Mutating a nanobody against an ArnR1-like winged helix-turn-helix protein

The target is an ArnR1-like winged helix-turn-helix domain-containing protein from Nitrososphaeraceae, possibly just one domain of it: MGLFTKEELQRYGEKFLCGLYGQTGGSLDHSANSMEIFFKTISTGAYERPSYGYEATQAILRELESKGFVQTWNLDQEVRITSSGLDKCREICR

The starting nanobody, numbered sequentially rather than by an antibody scheme: QVQLQESGGGLVQAGGSLRLSCAASGNISDNDPMGWYRQAPGKEREFVAAIFYLGFTFYADSVKGRFTISRDNAKNTVYLQMNSLKPEDTAVYYCASFRNSYWGQGTQVTVSS

Backbone model:
């Protein structure tokens, strides 16, 4: 059903969250483009389906939203880190 | 269904410029994420550039500063302006819509030294 195992979602979610933190400087009011973060932190690979990156980004966003670490807008195209996400970054981002 | 048609490829001397076009037809929304990839003989298809929501862009390191992706939403067309071309830029260039599952057919770029 899903694109990723639970373990993959956690690993990619952490990479994505740290990239979002780096791009926004930890601002709670600054949005980033979700696919740009995916491309910067996870993959620009050429798959049989060019939509893989879009689908993967959505799966990652749902995981991070479920943990309260991000909020999204405009059909998942914009993302902001929450205060909980920022706290998580202090634990996992370098 | 979205159909993508690349054009503007050709033969050019090193140091020259080309502008590729990718015309999209069908149900493409403004600000849909779009990109360019390329494939040289014997190599894997590799990322070149992407344009995202509100015009944000992202480039492969090998083309940053030389290539510029842009779009004209009124024409449903994405462009790749390629300057300071090098022989290693020789490849078939493919347009992609990241919300759709299909590649374009490609346009050949050949850079001679």
């Amino acid at each position: 059903m899903g694109l990723f195992t639970k373990e993959e979602l956690q690993r990619y979610g952490e990479k994505f969250l740290c990239g979002l933190y780096g791009q926004t400087g930890g601002s709670l009011d600054h949005s980033a483009n979700s696919m740009e973060i995916f491309f910067k932190t996870i993959s620009t690979g050429a798959y049989e389906r060019p939509s893989y990156g879009y689908e993967a980004t959505q799966a990652i966003l749902r995981e991070l939203e479920s943990k309260g670490f991000v909020q999204t807008w405009n059909l998942d195209q914009e993302v902001r880190i929450t205060s909980s996400g920022l706290d998580k970054c202090r634990e996992i981002c370098r | 269904q979205v159909q993508l048609q690349e054009s503007g490829g050709g033969l050019v001397q090193a140091g020259g410029s080309l502008r590729l076009s990718c015309a999209a037809s069908g149900n493409i929304s403004d600000n849909d994420p779009m990109g360019w990839y390329r494939q040289a003989p014997g190599k894997e298809r590799e990322f070149v550039a992407a344009i995202f929501y509100l015009g944000f862009t992202f480039y492969a390191d090998s083309v940053k500063g030389r290539f510029t992706i842009s779009r004209d939403n009124a024409k449903n067309t994405v462009y790749l302006q390629m300057n300071s071309l090098k022989p290693e830029d020789t490849a078939v260039y493919y347009c992609a819509s990241f919300r759709n599952s299909y590649w374009g057919q490609g346009t050949q770029v050949t850079v001679s030294s």

Every structure and every change in binding here is computed, not measured.

1. The template, our best design so far, is the starting nanobody. Its Phe58 in CDR2 packs against target Phe39 and Lys40, and its Phe98 in CDR3 against target Met35 and Phe39. Is tyrosine in place of Phe58, with arginine in place of Phe98, harmful or helpful to the complex? Prediction: very harmful. No reliable binding pose emerges. A charge beside that hydrophobic patch is a plausible cause, though the two mutations cannot be separated.

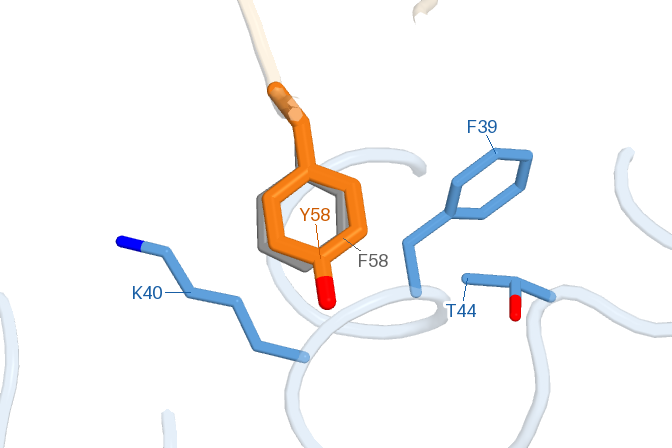
Tyrosine in place of Phe58 near target Phe39, Lys40 and Thr44, with the old side chain gray, the new one orange and target residues blue. In every panel, a dashed line is a polar contact in that particular model; the text counts only contacts that most of the models share.

2. In CDR2, Phe52 rests on target Asn33, Met35, Glu36 and Phe39, while Thr57 grazes Glu36. If the binder carried isoleucine in place of Phe52 and lysine in place of Thr57, would binding get stronger? Prediction: no, it would weaken greatly. Ile52 reaches only target Asn33 and Gln77, Lys57 finds no lasting partner, and framework Tyr37 loses target Thr44 and Ala46. Isoleucine probably cannot cover the surface that the flat ring does.

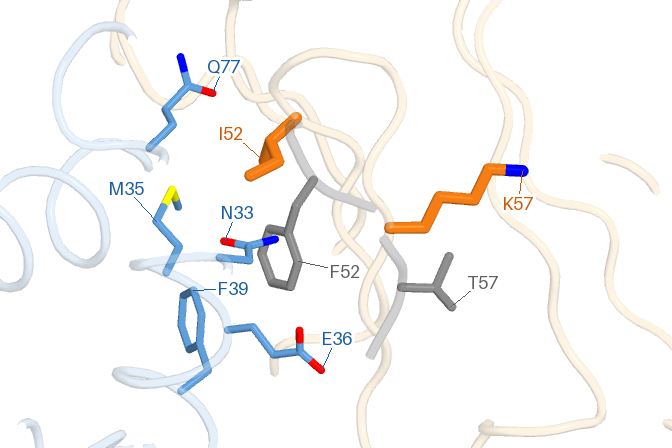
Isoleucine in place of Phe52 and lysine in place of Thr57, with target Asn33, Met35, Glu36, Phe39 and Gln77.

3. Ala96, at the base of CDR3, only brushes target Pro50. Would a variant with glycine in place of Ala96 be preferred over the template? Prediction: no, the template binds far better. The variant has no dependable pose. So slight a contact hardly explains this; perhaps glycine makes the loop's base too flexible.

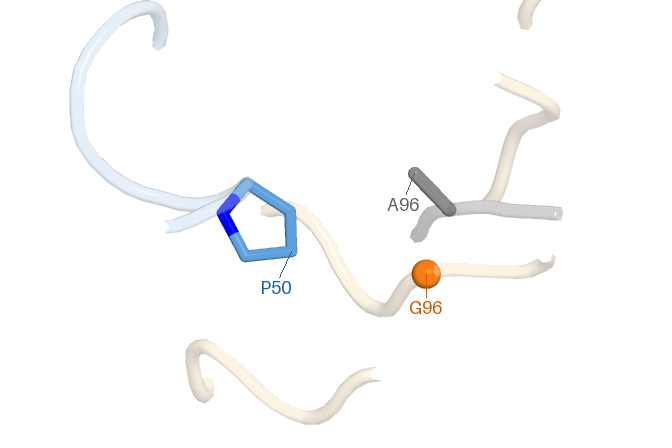
Glycine in place of Ala96, with target Pro50.

4. The binder's next residue, Ser97, also just skims target Pro50. With glutamate in place of Ser97, does the binder hold on more tightly or more loosely than the template? Prediction: more tightly. Glu97 itself still only skims Pro50, but binder Phe98 now packs against that proline, and binder Ser101 rests on target Ser51 and hydrogen-bonds to its backbone. The benefit seems indirect, perhaps through the shape of CDR3. This variant becomes the template.

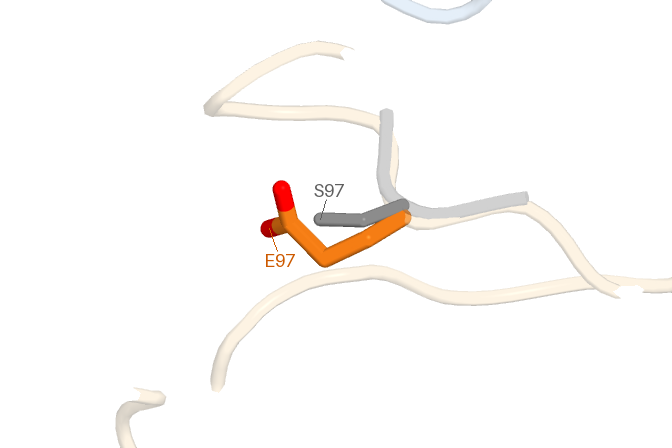
Glutamate in place of Ser97, with no target residue near enough to be drawn.

5. Tyr53 in CDR2 hydrogen-bonds to target Asn74 and lies against Asn74, Gln77 and Glu78. Binder Ser101 bonds to both the backbone and side chain of target Ser51. Is glutamate in place of Tyr53, with asparagine in place of Ser101, harmful or helpful? Prediction: very harmful. The binder shifts, and Glu53 is left with a backbone hydrogen bond to target Gln77. Asn101 touches target Arg49 and Pro50 but keeps only the backbone bond to Ser51. Either loss could be responsible.

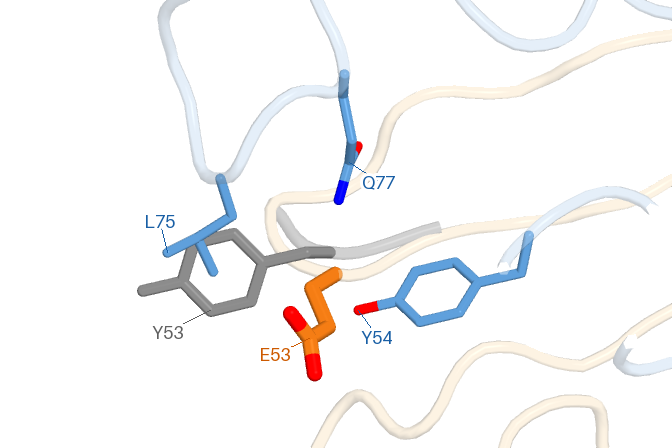
Glutamate in place of Tyr53, with target Tyr54, Leu75 and Gln77.

6. Tyr102 in CDR3 makes only glancing contact with target Pro50. If the binder carried serine in place of Tyr102, would binding get stronger? Prediction: no, it would be much weaker. The glancing contact remains, and the binder gains contacts with target Gln77. However, framework Tyr37 loses target Thr44 and Ala46, and framework Phe47 loses target Phe39. The tyrosine may support the binder's own structure.

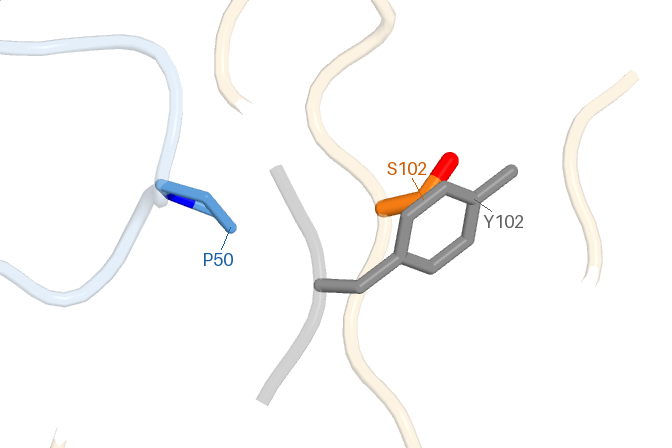
Serine in place of Tyr102, with target Pro50.

7. Consider binder Ser101 alone, with its hydrogen bonds to target Ser51. Would histidine in place of Ser101 be preferred over the template? Prediction: no, the template binds far better. No convincing pose is found. A bulky ring probably cannot reproduce serine's short-range bonds against this part of the target.

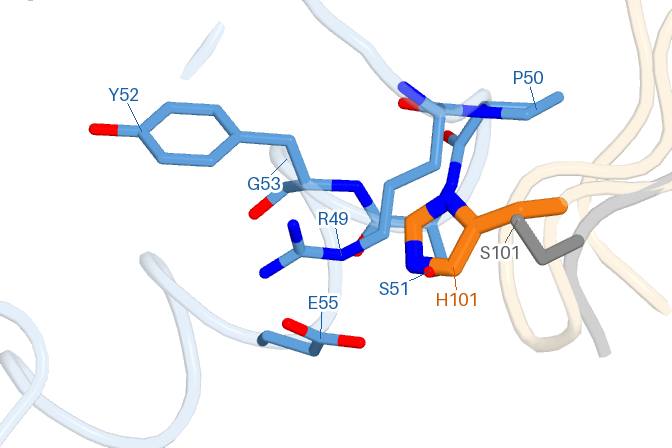
Histidine in place of Ser101, with target Arg49, Pro50, Ser51 and their neighbours.

8. Asp30 in CDR1 has no stable contact with the target, and Phe56 in CDR2 leans on target Asn33. With serine in place of Asp30 and valine in place of Phe56, is binding tighter or looser? Prediction: tighter. Ser30 also stays clear, while Val56 touches both target Asn33 and Glu36, and binder Arg99 gains target Leu75. A compact side chain may suit this polar edge, though removing the aspartate's charge could also matter. Both mutations enter the template.

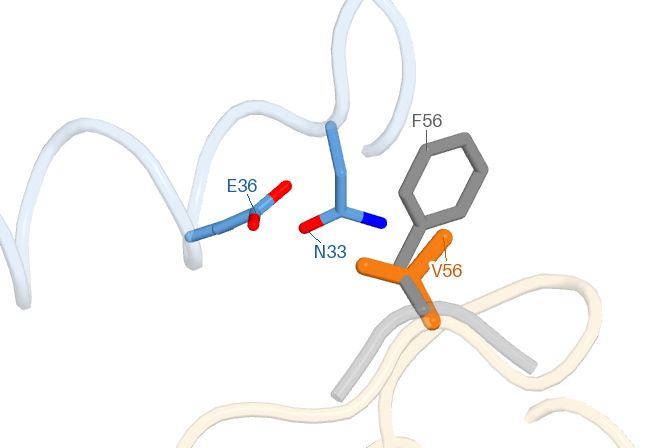
Valine in place of Phe56, with target Asn33 and Glu36.

9. Binder Phe52 still spans target Asn33, Met35, Glu36 and Phe39, and binder Ser101 still bonds to target Ser51. Is tryptophan in place of Phe52, with alanine in place of Ser101, harmful or helpful? Prediction: very harmful. The complex has no trustworthy pose. Tryptophan may be too large, and alanine lacks a hydrogen-bonding hydroxyl; either might be enough.

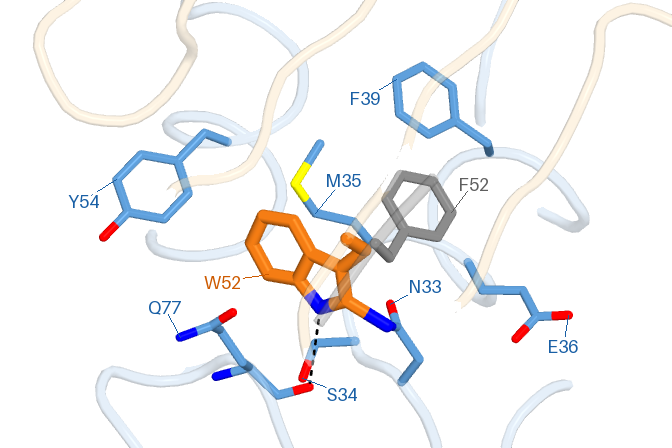
Tryptophan in place of Phe52, with target Asn33, Met35, Glu36, Phe39 and nearby residues.

10. Binder Phe98 now contacts target Met35, Phe39 and Pro50. If the binder carried glycine in place of Phe98, would binding get stronger? Prediction: no, it would weaken sharply. No pose can be assigned with confidence. Removing the side chain presumably leaves a gap among three nonpolar partners and may loosen CDR3.

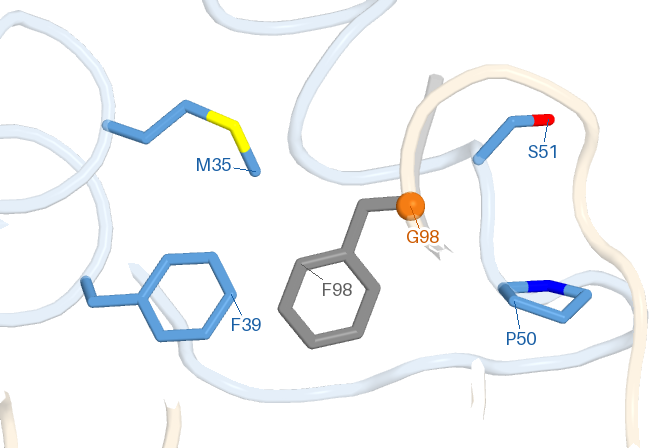
Glycine in place of Phe98, with target Met35, Phe39, Pro50 and Ser51.

11. Take that same Phe98, together with Leu54 in CDR2, which has no lasting target contact. Would arginine in place of Leu54 and leucine in place of Phe98 be preferred over the template? Prediction: yes, this variant binds better. Leu98 keeps target Met35 and Pro50 while giving up Phe39, and binder Ser101 gains Pro50. Arg54 just reaches target Glu78, where its opposite charge may help. We cannot divide the credit, but position 98 apparently need not be aromatic. Both mutations join the template.

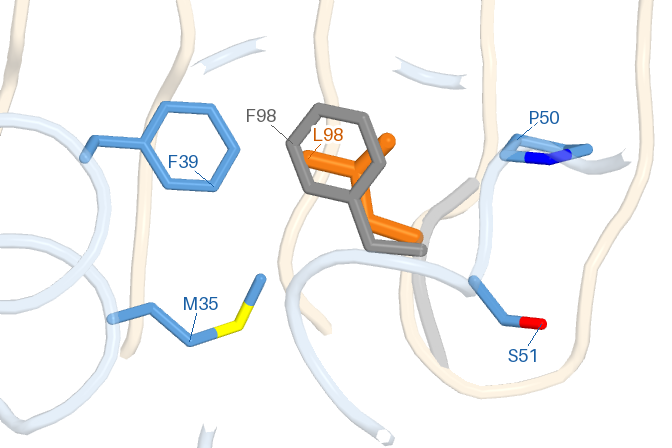
Leucine in place of Phe98, with target Met35, Phe39, Pro50 and Ser51.

12. Now isolate binder Phe52, seated on target Asn33, Met35, Glu36 and Phe39. Does glutamine in place of Phe52 make binding tighter or looser? Prediction: far looser. Gln52 hydrogen-bonds to target Asn33 and touches Gln77, but the pose moves, and binder Pro33 loses target Met35. A new hydrogen bond seems poor compensation for the ring's hydrophobic packing.

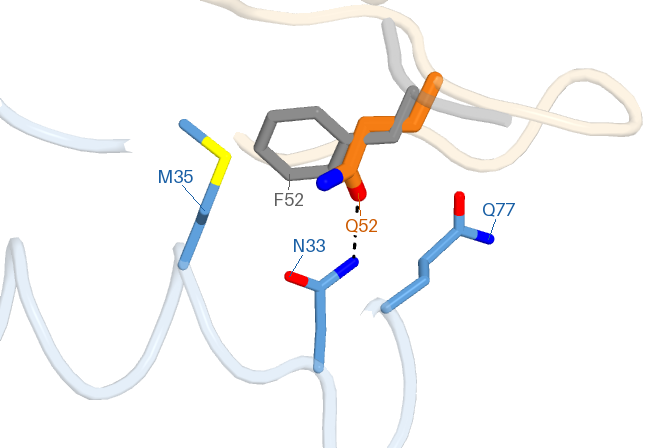
Glutamine in place of Phe52, with target Asn33, Met35 and Gln77.

13. Binder Phe58 lies on target Phe39 and Lys40, while binder Ser101 touches target Pro50 and bonds to Ser51. Is tyrosine in place of Phe58, with aspartate in place of Ser101, harmful or helpful? Prediction: harmful, though less so than the earlier losses. Tyr58 keeps its partners and adds target Thr44. Asp101 keeps the Ser51 bonds and trades Pro50 for a salt bridge with target Arg49. These contacts do not explain the decline; stripping water from the new polar groups may cost more than they return.

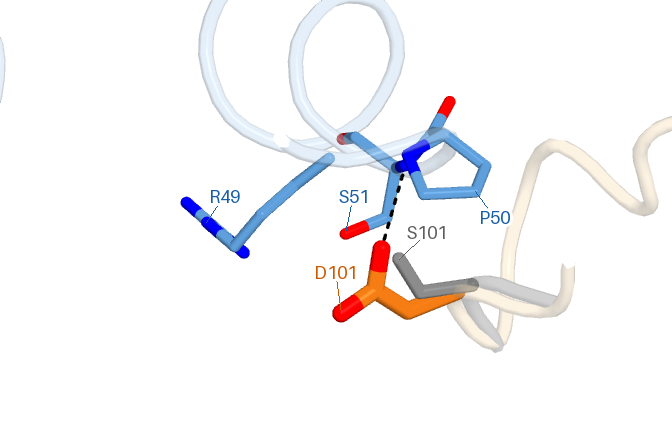
Aspartate in place of Ser101, with target Arg49, Pro50 and Ser51.

14. Binder Tyr53 hydrogen-bonds to target Asn74 and, through its backbone, Asn33, and also lies against Gln77 and Glu78. Arg99 in CDR3 rests on target Tyr54 and Leu75. With arginine in place of Tyr53 and phenylalanine in place of Arg99, would binding get stronger? Prediction: no, it would be far weaker. No reliable pose remains. Arginine might seem suited to Glu78, and phenylalanine to the nonpolar pair, yet at least one apparently fits poorly.

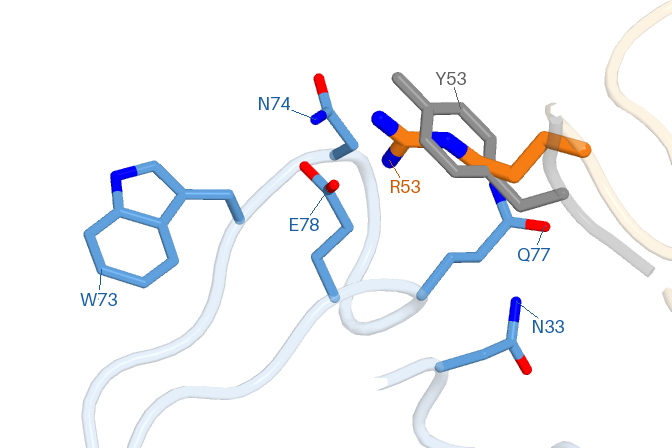
Arginine in place of Tyr53, with target Asn33, Trp73, Asn74, Gln77 and Glu78.

15. Binder Phe52 and Phe58 share target Phe39, with Met35 among the first ring's other partners and Lys40 beside the second. Would lysine in place of Phe52 and lysine in place of Phe58 be preferred over the template? Prediction: no, the template binds far better. The variant finds no credible pose. Two charges probably suit this hydrophobic surface badly, and target Lys40 may repel Lys58.

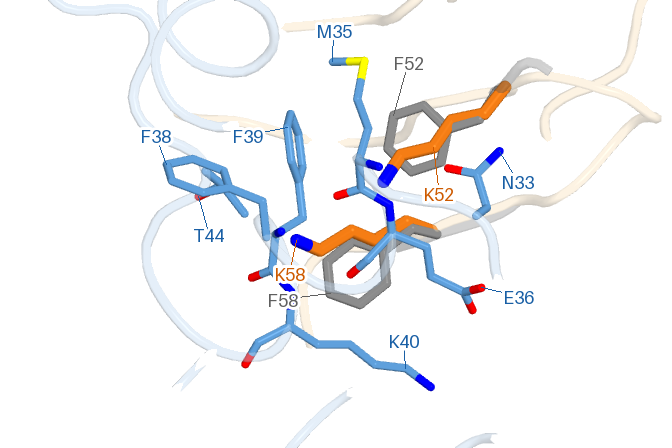
Lysine in place of both Phe52 and Phe58, with target Met35, Glu36, Phe39, Lys40 and their neighbours.

16. Return to binder Tyr53, lying along target Asn74, Gln77 and Glu78. With only glutamate in place of Tyr53, is binding tighter or looser? Prediction: much looser. Glu53 retains the hydrogen bond to target Asn74, but loses the wider packing and brings its negative charge close to Glu78. Lost surface and repulsion likely outweigh a new salt bridge between binder Arg54 and target Glu78.

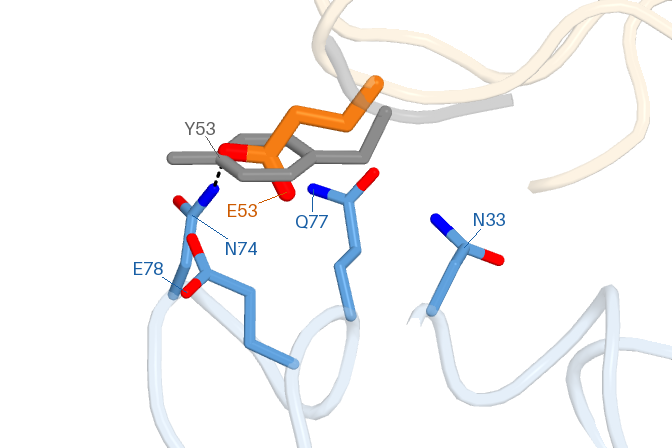
Glutamate in place of Tyr53, with target Asn33, Asn74, Gln77 and Glu78.

17. Binder Phe52 covers the patch around target Met35 and Phe39, and binder Arg99 meets target Tyr54 and Leu75. Is histidine in place of Phe52, with valine in place of Arg99, harmful or helpful? Prediction: very harmful. The pose is too uncertain to read. Histidine may be too polar and valine too short, but neither is tested alone.

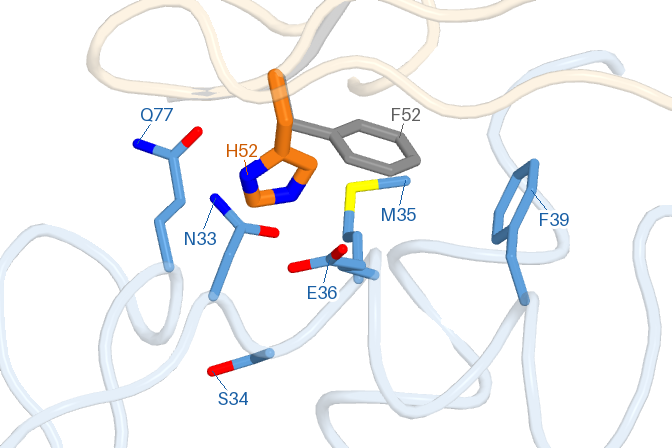
Histidine in place of Phe52, with target Asn33, Met35, Glu36, Phe39 and nearby residues.

18. Within CDR3, Arg99 reaches target Tyr54 and Leu75, and Ser101 sits against target Pro50 and Ser51. If the binder carried valine in place of Arg99 and methionine in place of Ser101, would binding get stronger? Prediction: no, it would weaken greatly. No dependable complex is obtained. Valine lacks arginine's reach and methionine lacks serine's hydroxyl, so the loop may lose both footholds.

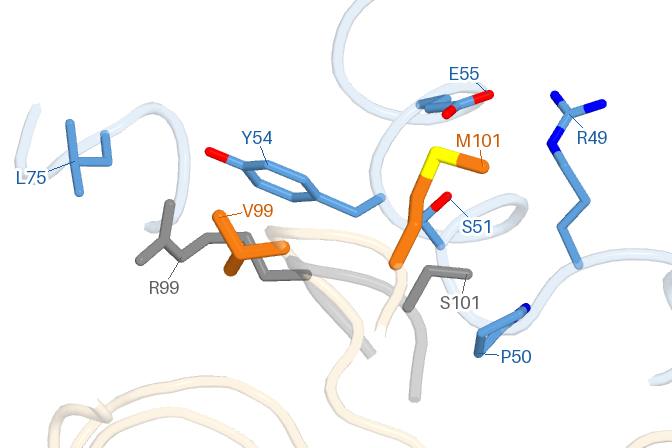
Valine in place of Arg99 and methionine in place of Ser101, with target Pro50, Ser51, Tyr54, Leu75 and their neighbours.

19. Binder Val56 touches target Asn33 and Glu36, and binder Leu98 touches target Met35 and Pro50. Would leucine in place of Val56 and tyrosine in place of Leu98 be preferred over the template? Prediction: no, the template binds far better. Leu56 keeps the same partners. Tyr98 exchanges target Pro50 for Phe39, and binder Ser101 also loses Pro50. Since phenylalanine was accommodated at 98, the added hydroxyl is a suspect, although Leu56 may contribute.

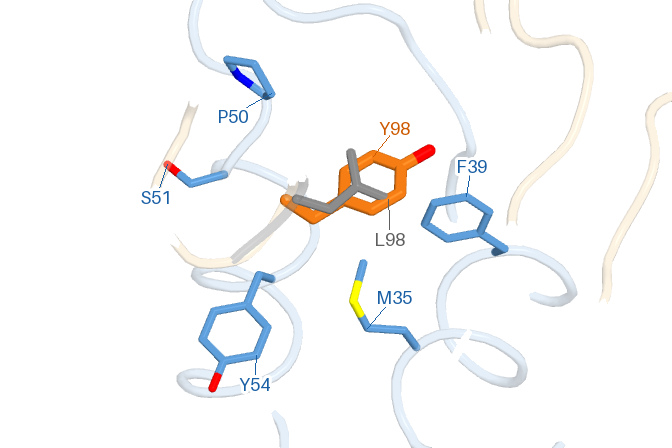
Tyrosine in place of Leu98, with target Met35, Phe39, Pro50, Ser51 and Tyr54.

The best design is the template from trial 11, with a confidently modelled interface and predicted binding far better than the starting nanobody's. It carries serine in place of Asp30, arginine in place of Leu54, valine in place of Phe56, glutamate in place of Ser97 and leucine in place of Phe98: QVQLQESGGGLVQAGGSLRLSCAASGNISSNDPMGWYRQAPGKEREFVAAIFYRGVTFYADSVKGRFTISRDNAKNTVYLQMNSLKPEDTAVYYCAELRNSYWGQGTQVTVSS

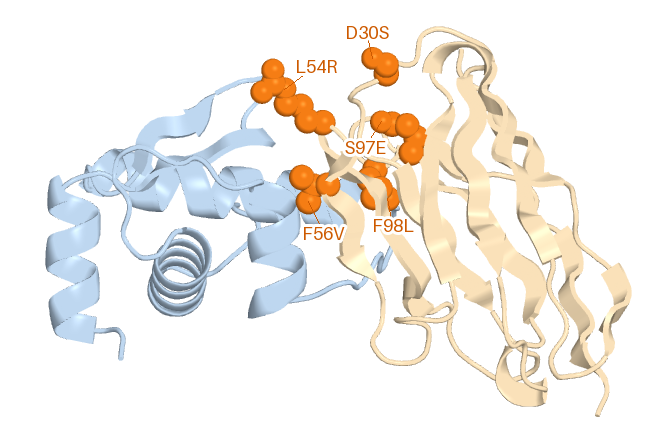
The final complex, with the target pale blue, the binder pale orange and the side chains that differ from the start as orange spheres.

What, then, does this target want? The predictions favor hydrophobic cover for target Met35 and Phe39, supplied by binder Pro33, Phe47, Phe52, Phe58 and a nonpolar residue such as leucine at 98. They favor binder Tyr53 along target Asn74, Gln77 and Glu78, a compact Val56 beside target Asn33 and Glu36, and a long Arg99 reaching target Tyr54 and Leu75. Binder Ser101 offers a small hydroxyl to target Ser51, with Glu97 apparently helping indirectly. Framework Tyr37 and Trp103, never mutated here, hold the target stretch from Thr44 to Pro50.

The predictions disfavor charge on the hydrophobic patch, glutamate at binder position 53, glycine at 96 or 98, and serine at 102. Every variant that replaces Phe52 or Ser101 fares worse, though many carry a second mutation. Even lightly touching residues deserve care, and an extra hydrogen bond or salt bridge does not ensure better predicted binding.